Biochemist: The target is an archaeal nucleotidyltransferase domain-containing protein, possibly just one domain of it: MCLYAWEGVKLISQVHPLIFEAEYNRRKEILKDKNLAVMLNDFKNTLKSKCYMLLIFGSYAKKTQTKNSDIDLMFIVPDGKEELFEKDVHRAAKSLPLSIHELVFSEKQFLEMVDAKKSNVGQEALKNNIILYGIETYYEMI

The starting minibinder has 85 residues: NPPSPDFLGKDGRPAEVTITLRENGKRQVIFRFSNLDTEHPKLKELRKRLLKKAKRIFENLFGYPPTKVTVEQKGDELTVTIQLQ

Co-folded model of the target and the binder:
């Protein structure tokens, strides 16, 4: 179990249960795609850390993907862990027979992108994502 | 562990948020943050954080930034109301 959100967050918020149910259903629906389900299972089994959030965004989250589309992934990790995690996820992603575009940010980096005035990938992911891992932690972070 | 300086709940209990969608008349999303420690030394700063959190959750849920936002505090409850387009 990842405890990073509990140690870093001092306001404990409870998101309305129907919102979490909707997020679980959205994850369940997108994981009917066999390639994504295998990918997620492989990450869970091979990444050295279990302390991360994983969003899918871009065309797959918008349901506009083609066979030539990259799978856009955003990992959000505890501050200070991004460099080690990035190396680990890069290695794991290369072993998969999938066209993956993986991005790794710390919590602080993600929130800075969300709050920035200029458009960026963090704002894109905030507006249109499906949370593959860490639903409750993501909502506590934002 | 002891509560950190950012802990907004009182009596050792966390502050709570409920989110309600209203569809009668104007469509709106209502965030109610309850059990706030109104004697918190950083209450004003932390209220700004709660407003920011409501806006981020709204944007994540609906895919666009909120534009019509009202904020009201009554006692230990802060209410953020956001109009849907």
């Amino acid at each position: 179990m990842c405890l990073y959100a509990w140690e870093g967050v001092k306001l404990i918020s409870q998101v309305h249960p129907l919102i979490f149910e909707a997020e679980y259903n959205r994850r369940k629906e997108i994981l009917k795609d066999k390639n994504l389900a295998v990918m997620l299972n492989d990450f869970k089994n091979t990444l050295k850390s279990k302390c991360y959030m994983l969003l899918i965004f871009g065309s797959y989250a918008k349901k506009t993907q083609t066979k030539n589309s990259d799978i856009d992934l955003m990992f959000i990790v505890p501050d200070g862990k991004e460099e080690l995690f990035e190396k680990d996820v890069h290695r794991a992603a290369k072993s998969l027979p999938l066209s993956i575009h993986e991005l790794v940010f710390s919590e602080k980096q993600f929130l800075e992108m969300v709050d920035a005035k200029k458009s960026n990938v963090g704002q894109e992911a905030l507006k249109n994502n499906i949370i593959l891992y860490g639903i409750e932690t993501y909502y506590e972070m934002i | 562990n002891p509560p950190s300086p950012d802990f907004l709940g009182k009596d050792g209990r966390p502050a709570e948020v409920t989110i309600t969608l209203r569809e009668n008349g104007k469509r709106q999303v209502i965030f109610r943050f309850s059990n706030l420690d109104t004697e918190h030394p950083k209450l004003k700063e932390l209220r700004k954080r709660l407003l920011k959190k409501a806006k981020r959750i709204f944007e994540n849920l609906f895919g666009y930034p909120p534009t019509k936002v009202t904020v009201e505090q009554k006692g230990d409850e802060l209410t953020v109301t956001i109009q849907l387009q």

Where do they meet?

Structural biologist: The binder's first helix lies against target V114, L126, Y138, Y139 and I142, with binder K52 and R56 forming salt bridges to target D115. A binder loop rests on target strand residue K10 and nearby I12. All structures and outcomes here are computed, not measured. Each mutant is built on and compared with the reference, the best design so far.

Biochemist: Do K to E at position 53 and E to L at 59 reduce predicted affinity?

Structural biologist: Yes, greatly, and no reliable pose emerges. In the reference helix, K53 hydrogen-bonds to the backbone of target Y139 and E140, while E59 lies against target L126 and K127. Glutamate cannot donate those hydrogen bonds, though either mutation could be responsible.

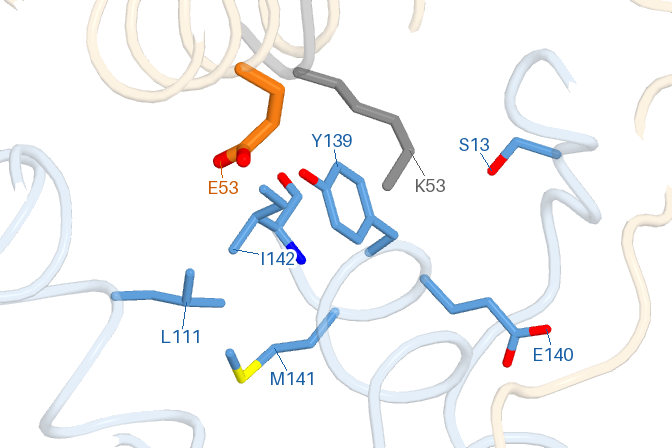
K to E at 53, overlaid on the reference pose near target Y139, E140 and I142, with the old side chain gray, the new orange and target residues blue. In every panel, a dashed line is a polar contact in that particular model; a bond that most other predictions lack is treated as absent in the text.

Biochemist: True or false: P to M at position 14 with L to V at 50 would cost some binding.

Structural biologist: True, predicted binding falls. The binder shifts, loop residue 14 trades target I12 for K10, and helix residue 50 stops grazing target L11. Proline's rigidity may matter, but the mutations aren't separated.

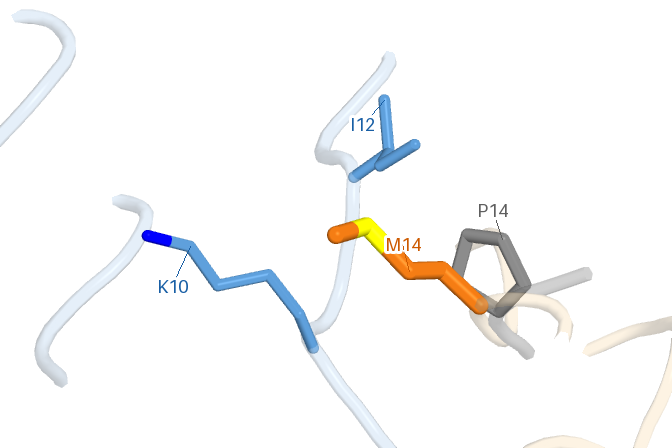
P to M at 14 near target K10 and I12, with the reference overlaid on the new pose.

Biochemist: In the model, does N to Q at position 60 tighten or loosen the complex?

Structural biologist: It tightens the modelled complex, and this mutant becomes the reference. N60 hydrogen-bonds to target N129, Y138 and Y139. Q60 keeps the N129 bond, packs against Y139 and reaches target E23, while the backbones of binder Q60 and L61 bond to target R26. The extra methylene apparently gives useful reach, although binder E59 loses its packing and K53 its bond to target Y139.

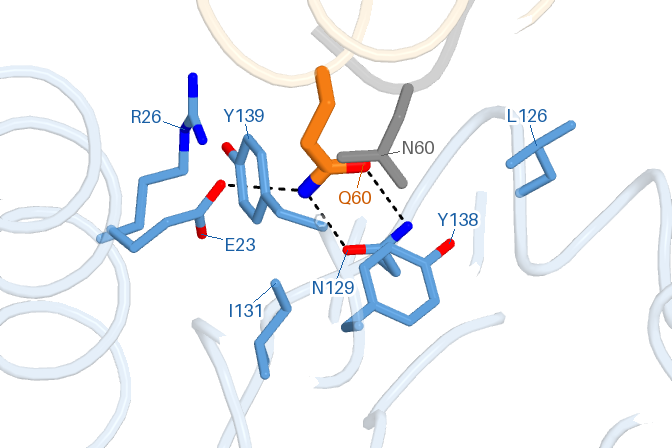
N to Q at 60 among target E23, R26, N129 and Y139.

Biochemist: Do A to R at position 15 and Q to M at 60 reduce affinity?

Structural biologist: Yes, predicted affinity drops sharply, leaving the pose uncertain. Methionine cannot replace glutamine's hydrogen bonds to target E23 and N129. Arginine might also disturb the strand where binder A15 pairs with the backbone of target K10.

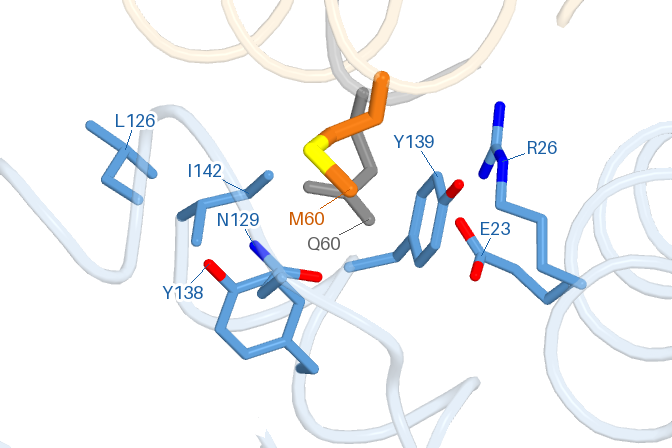
Q to M at 60, overlaid on the reference pose near target E23 and N129.

Biochemist: True or false: P to L at position 5 would cost binding.

Structural biologist: True, the model loses binding. Neither residue makes a lasting target contact from this loop, so local contacts don't explain it. The binder moves, and its Q60 and L61 lose their backbone bonds to target R26.

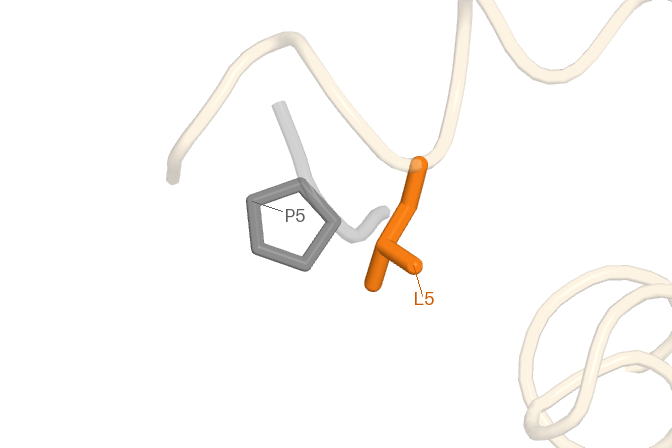
P to L at 5, with the reference overlaid on the new pose.

Biochemist: Do S to K at position 4 and I to F at 57 tighten or loosen the modelled complex?

Structural biologist: They loosen it greatly. Loop residue 4 loses a faint contact with target E7. I57 sits against target Y139 and I142; phenylalanine keeps Y139 but exchanges I142 for target V15 and I19. The ring may fit poorly, though its effect isn't isolated.

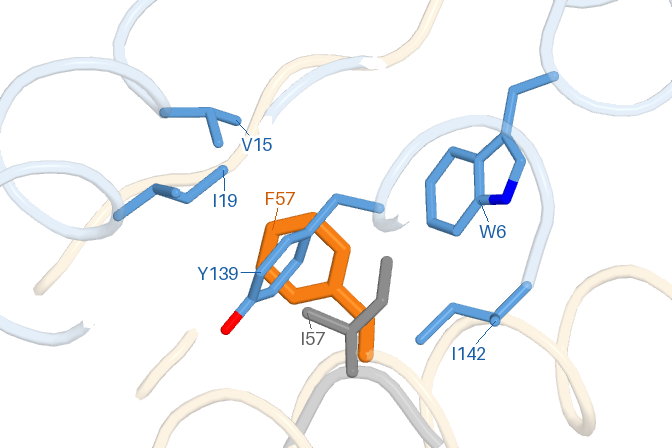
I to F at 57 among target V15, I19, Y139 and I142.

Biochemist: Do G to Q at position 12 and R to E at 56 reduce predicted affinity?

Structural biologist: Yes, severely, with no dependable pose. Binder G12 has no stable contact, but R56 pairs with target D115, packs against V114 and I142, and bonds to I142's backbone. A negative charge beside D115 is the likelier problem.

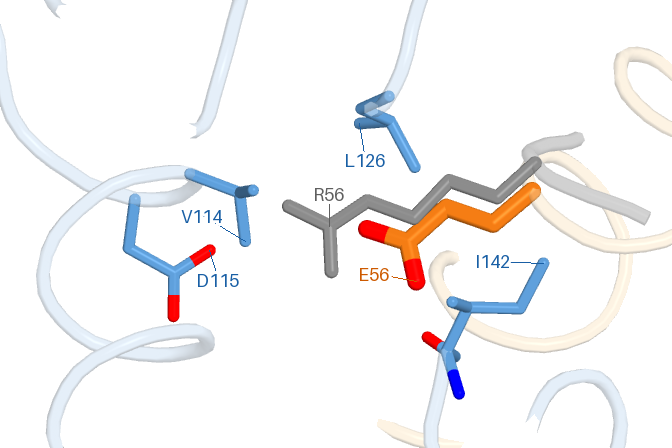
R to E at 56, overlaid on the reference pose near target V114, D115 and I142.

Biochemist: True or false: P to A at position 14 would cost binding.

Structural biologist: True, computed binding weakens. Residue 14 moves from target K10 to G8, and binder A15 gains a backbone bond to that glycine. Proline may hold the approach to the strand in a better shape.

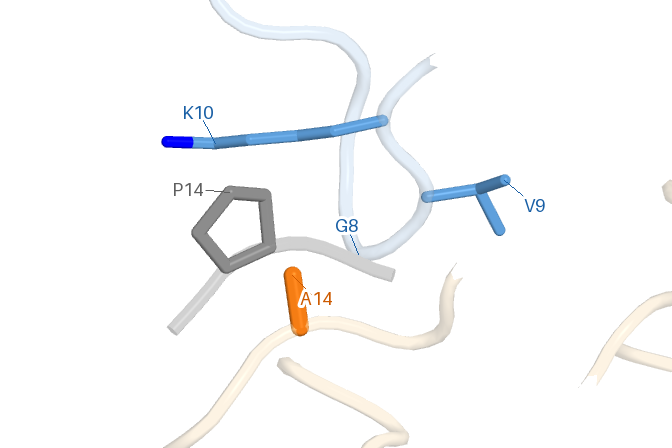
P to A at 14 beside target G8, V9 and K10.

Biochemist: Do D to T at position 6 and Q to R at 60 tighten or loosen the complex?

Structural biologist: The modelled complex loosens greatly and shifts. Loop residue 6 brushes target G8 instead of E7. R60 turns glutamine's hydrogen bond with target E23 into a salt bridge, but sits near positively charged target R26, which loses its bond to binder L61. Repulsion may offset the gain.

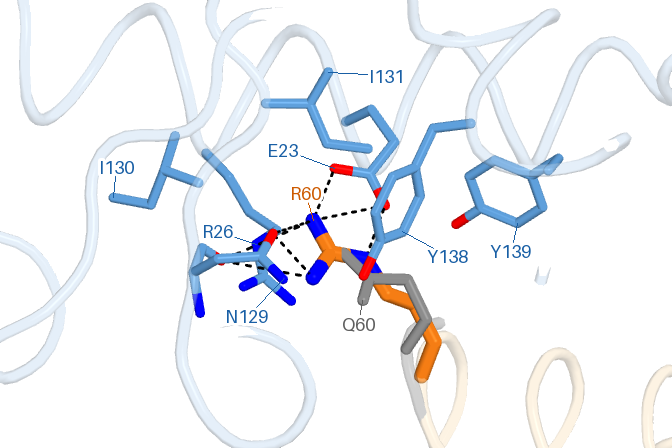
Q to R at 60 near target E23, R26 and N129.

Biochemist: Does P to T at position 14 reduce affinity?

Structural biologist: Yes, it is predicted to. The pose changes, and threonine finds no lasting replacement for proline's contact with target K10. As with alanine and methionine, losing the ring's constraint is a plausible cause.

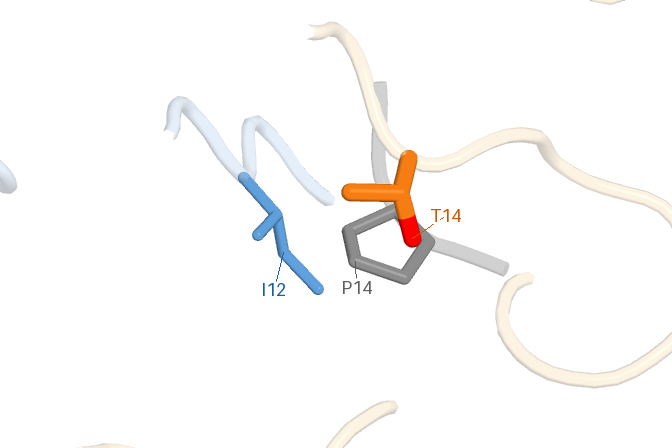
P to T at 14 near target I12, with the reference overlaid on the new pose.

Biochemist: True or false: K to A at position 52 with I to V at 57 would cost binding.

Structural biologist: True, and the predicted loss is large. Alanine removes a salt bridge to target D115. In the shifted pose, the smaller V57 keeps target Y139 but meets W6 instead of I142. Either loss could matter.

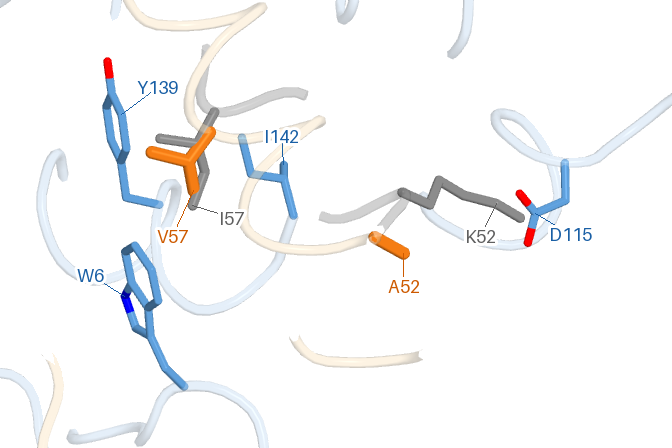
K to A at 52 and I to V at 57, with target W6, D115, Y139 and I142.

Biochemist: Does R to H at position 56 tighten or loosen the modelled complex?

Structural biologist: It loosens it drastically, and the binder cannot be placed reliably. This mutation isolates R56's importance. Histidine, shorter and mostly neutral, probably cannot span target D115 and the I142 backbone as arginine does.

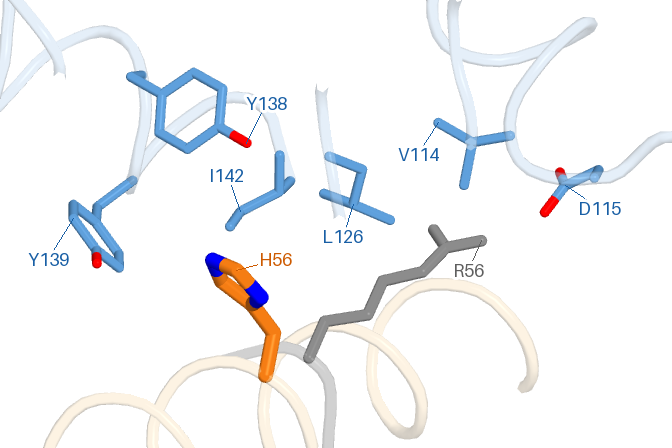
R to H at 56 with target V114, D115 and I142.

Biochemist: Do F to L at position 7 and E to R at 16 reduce predicted affinity?

Structural biologist: Yes, greatly. The binder repositions, loop residue 7 loses target W6, and strand residue 16 moves from target I12 to Q14. Lost aromatic packing and a disturbed strand are both possible causes.

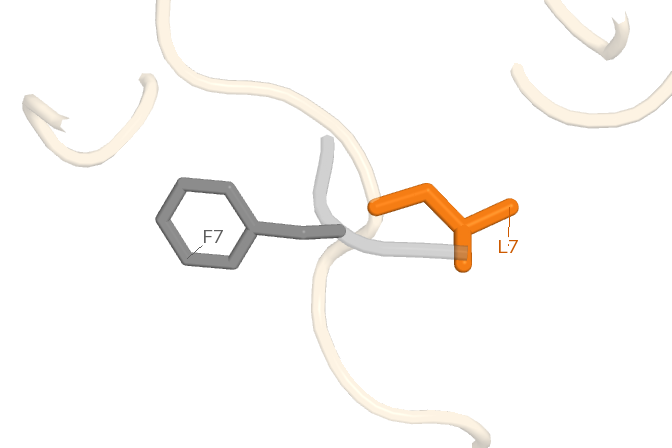
F to L at 7, with the reference overlaid on the new pose.

Biochemist: True or false: L to E at position 8 with R to Y at 56 would cost binding.

Structural biologist: True, much of the predicted binding goes. L8 rests on target V9, whereas glutamate only skims K10. In an altered pose, Y56 contacts target L126, Y138, Y139 and I142 but lacks arginine's salt bridge to D115. The new packing apparently cannot offset these losses.

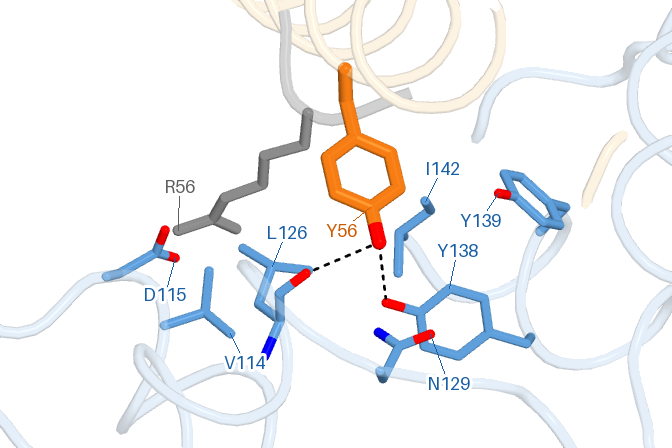
R to Y at 56 among target D115, L126, Y138 and Y139.

Biochemist: Do V to A at position 17 and I to L at 57 tighten or loosen the complex?

Structural biologist: They loosen it in the model. Alanine gives up valine's strand packing against target L11 for glancing contacts. L57 retains target Y139 and I142, but the binder shifts: its K52 loses target D115, and its Q60 loses target E23 and R26. Either mutation might drive that movement.

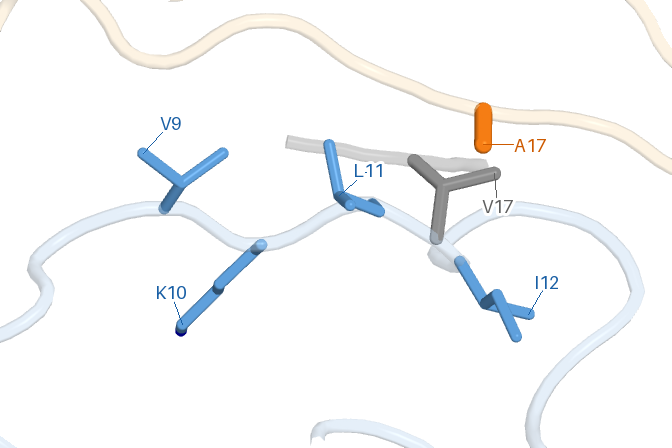
V to A at 17 beside target L11 and I12.

Biochemist: Do F to W at position 7 and K to R at 53 reduce affinity?

Structural biologist: Yes, computed affinity falls. R53 preserves lysine's contacts with target I142 and the E140 backbone, while W7 loses phenylalanine's contact with target W6. That points tentatively to position 7.

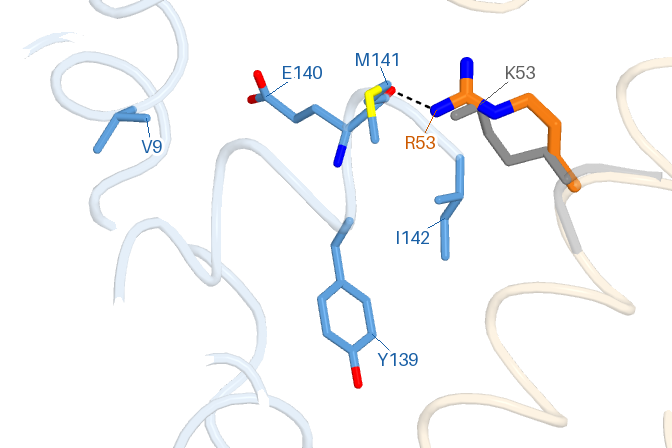
K to R at 53 near target E140 and I142.

Biochemist: True or false: A to I at position 15 with T to S at 18 would cost binding.

Structural biologist: False; predicted binding improves, making this mutant the reference. Binder I15 keeps alanine's backbone bond to target K10 and adds packing against V9. Residue 18 goes from grazing target V15 to resting on I12. Binder V17 gains a backbone bond to target I12, and binder K53 bonds to target M141's backbone. Better strand pairing seems likely, though neither mutation earns sole credit.

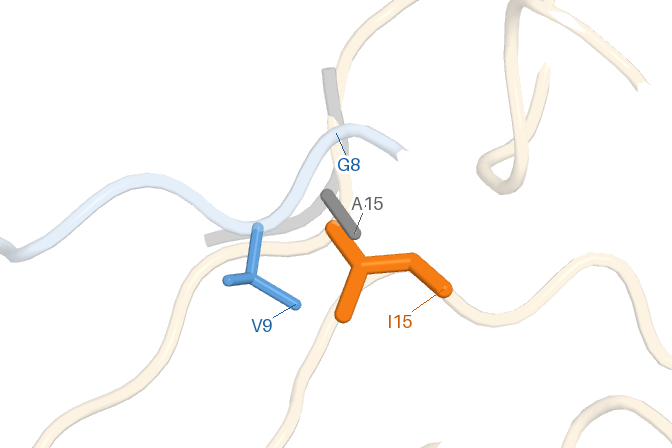
A to I at 15 beside target G8 and V9.

Biochemist: Do P to Y at position 3 and F to M at 33 tighten or loosen the complex?

Structural biologist: Neither; the modelled complex is about as tight, and the reference stays. P3 only brushes target E7, whereas Y3 packs against target W6 and L111 and hydrogen-bonds to D115. However, binder strand residues 33 and 15 lose target V9, so gains and losses may cancel.

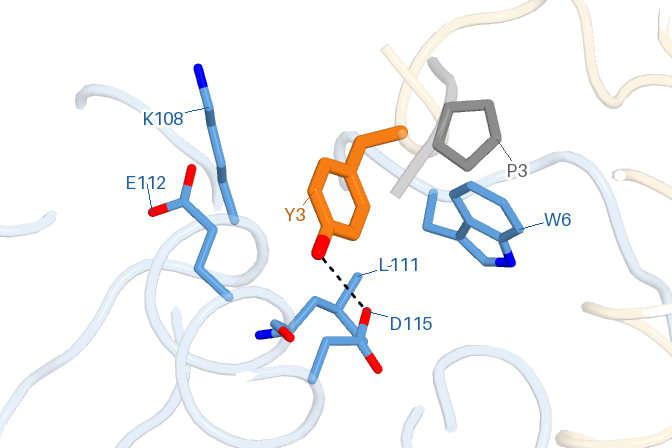
P to Y at 3 near target W6, L111 and D115, with the reference overlaid on the new pose.

Biochemist: Which design is best overall?

Structural biologist: The one carrying N to Q at 60, A to I at 15 and T to S at 18, with a confidently modelled interface and far better predicted binding than the start: NPPSPDFLGKDGRPIEVSITLRENGKRQVIFRFSNLDTEHPKLKELRKRLLKKAKRIFEQLFGYPPTKVTVEQKGDELTVTIQLQ

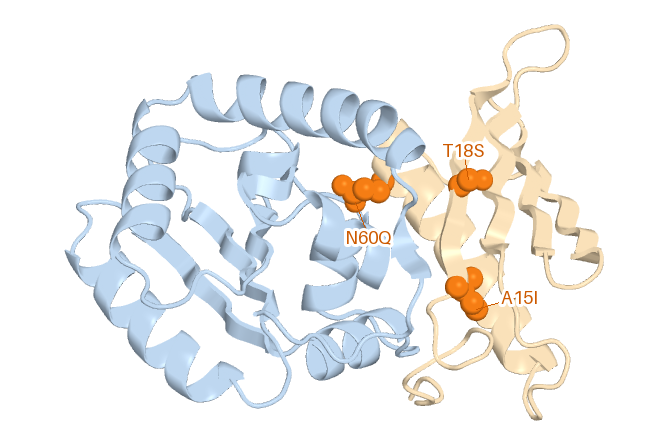
The final complex, with the target pale blue, the binder pale orange and side chains that differ from the start as orange spheres.

Biochemist: What does this target want from a binder?

Structural biologist: The predictions favor a paired strand and an anchored helix. The strand bonds to the backbone of target K10 and I12, with proline before it at 14 and branched hydrophobic residues at 15 and 17 covering target V9 and L11. Serine at 18 and phenylalanine at 7 appear suitable, though neither is tested alone.

On the helix, the clearest preferences are arginine at 56, for target D115 and I142, and glutamine at 60, a neutral hydrogen-bond partner for target E23 and N129. Paired mutations also suggest keeping positive side chains at 52 and 53, and isoleucine at 57 against target Y139 and I142. The predictions discourage replacing binder P5, P14 or R56 and, less certainly, shrinking residue 17 or putting methionine or arginine at 60.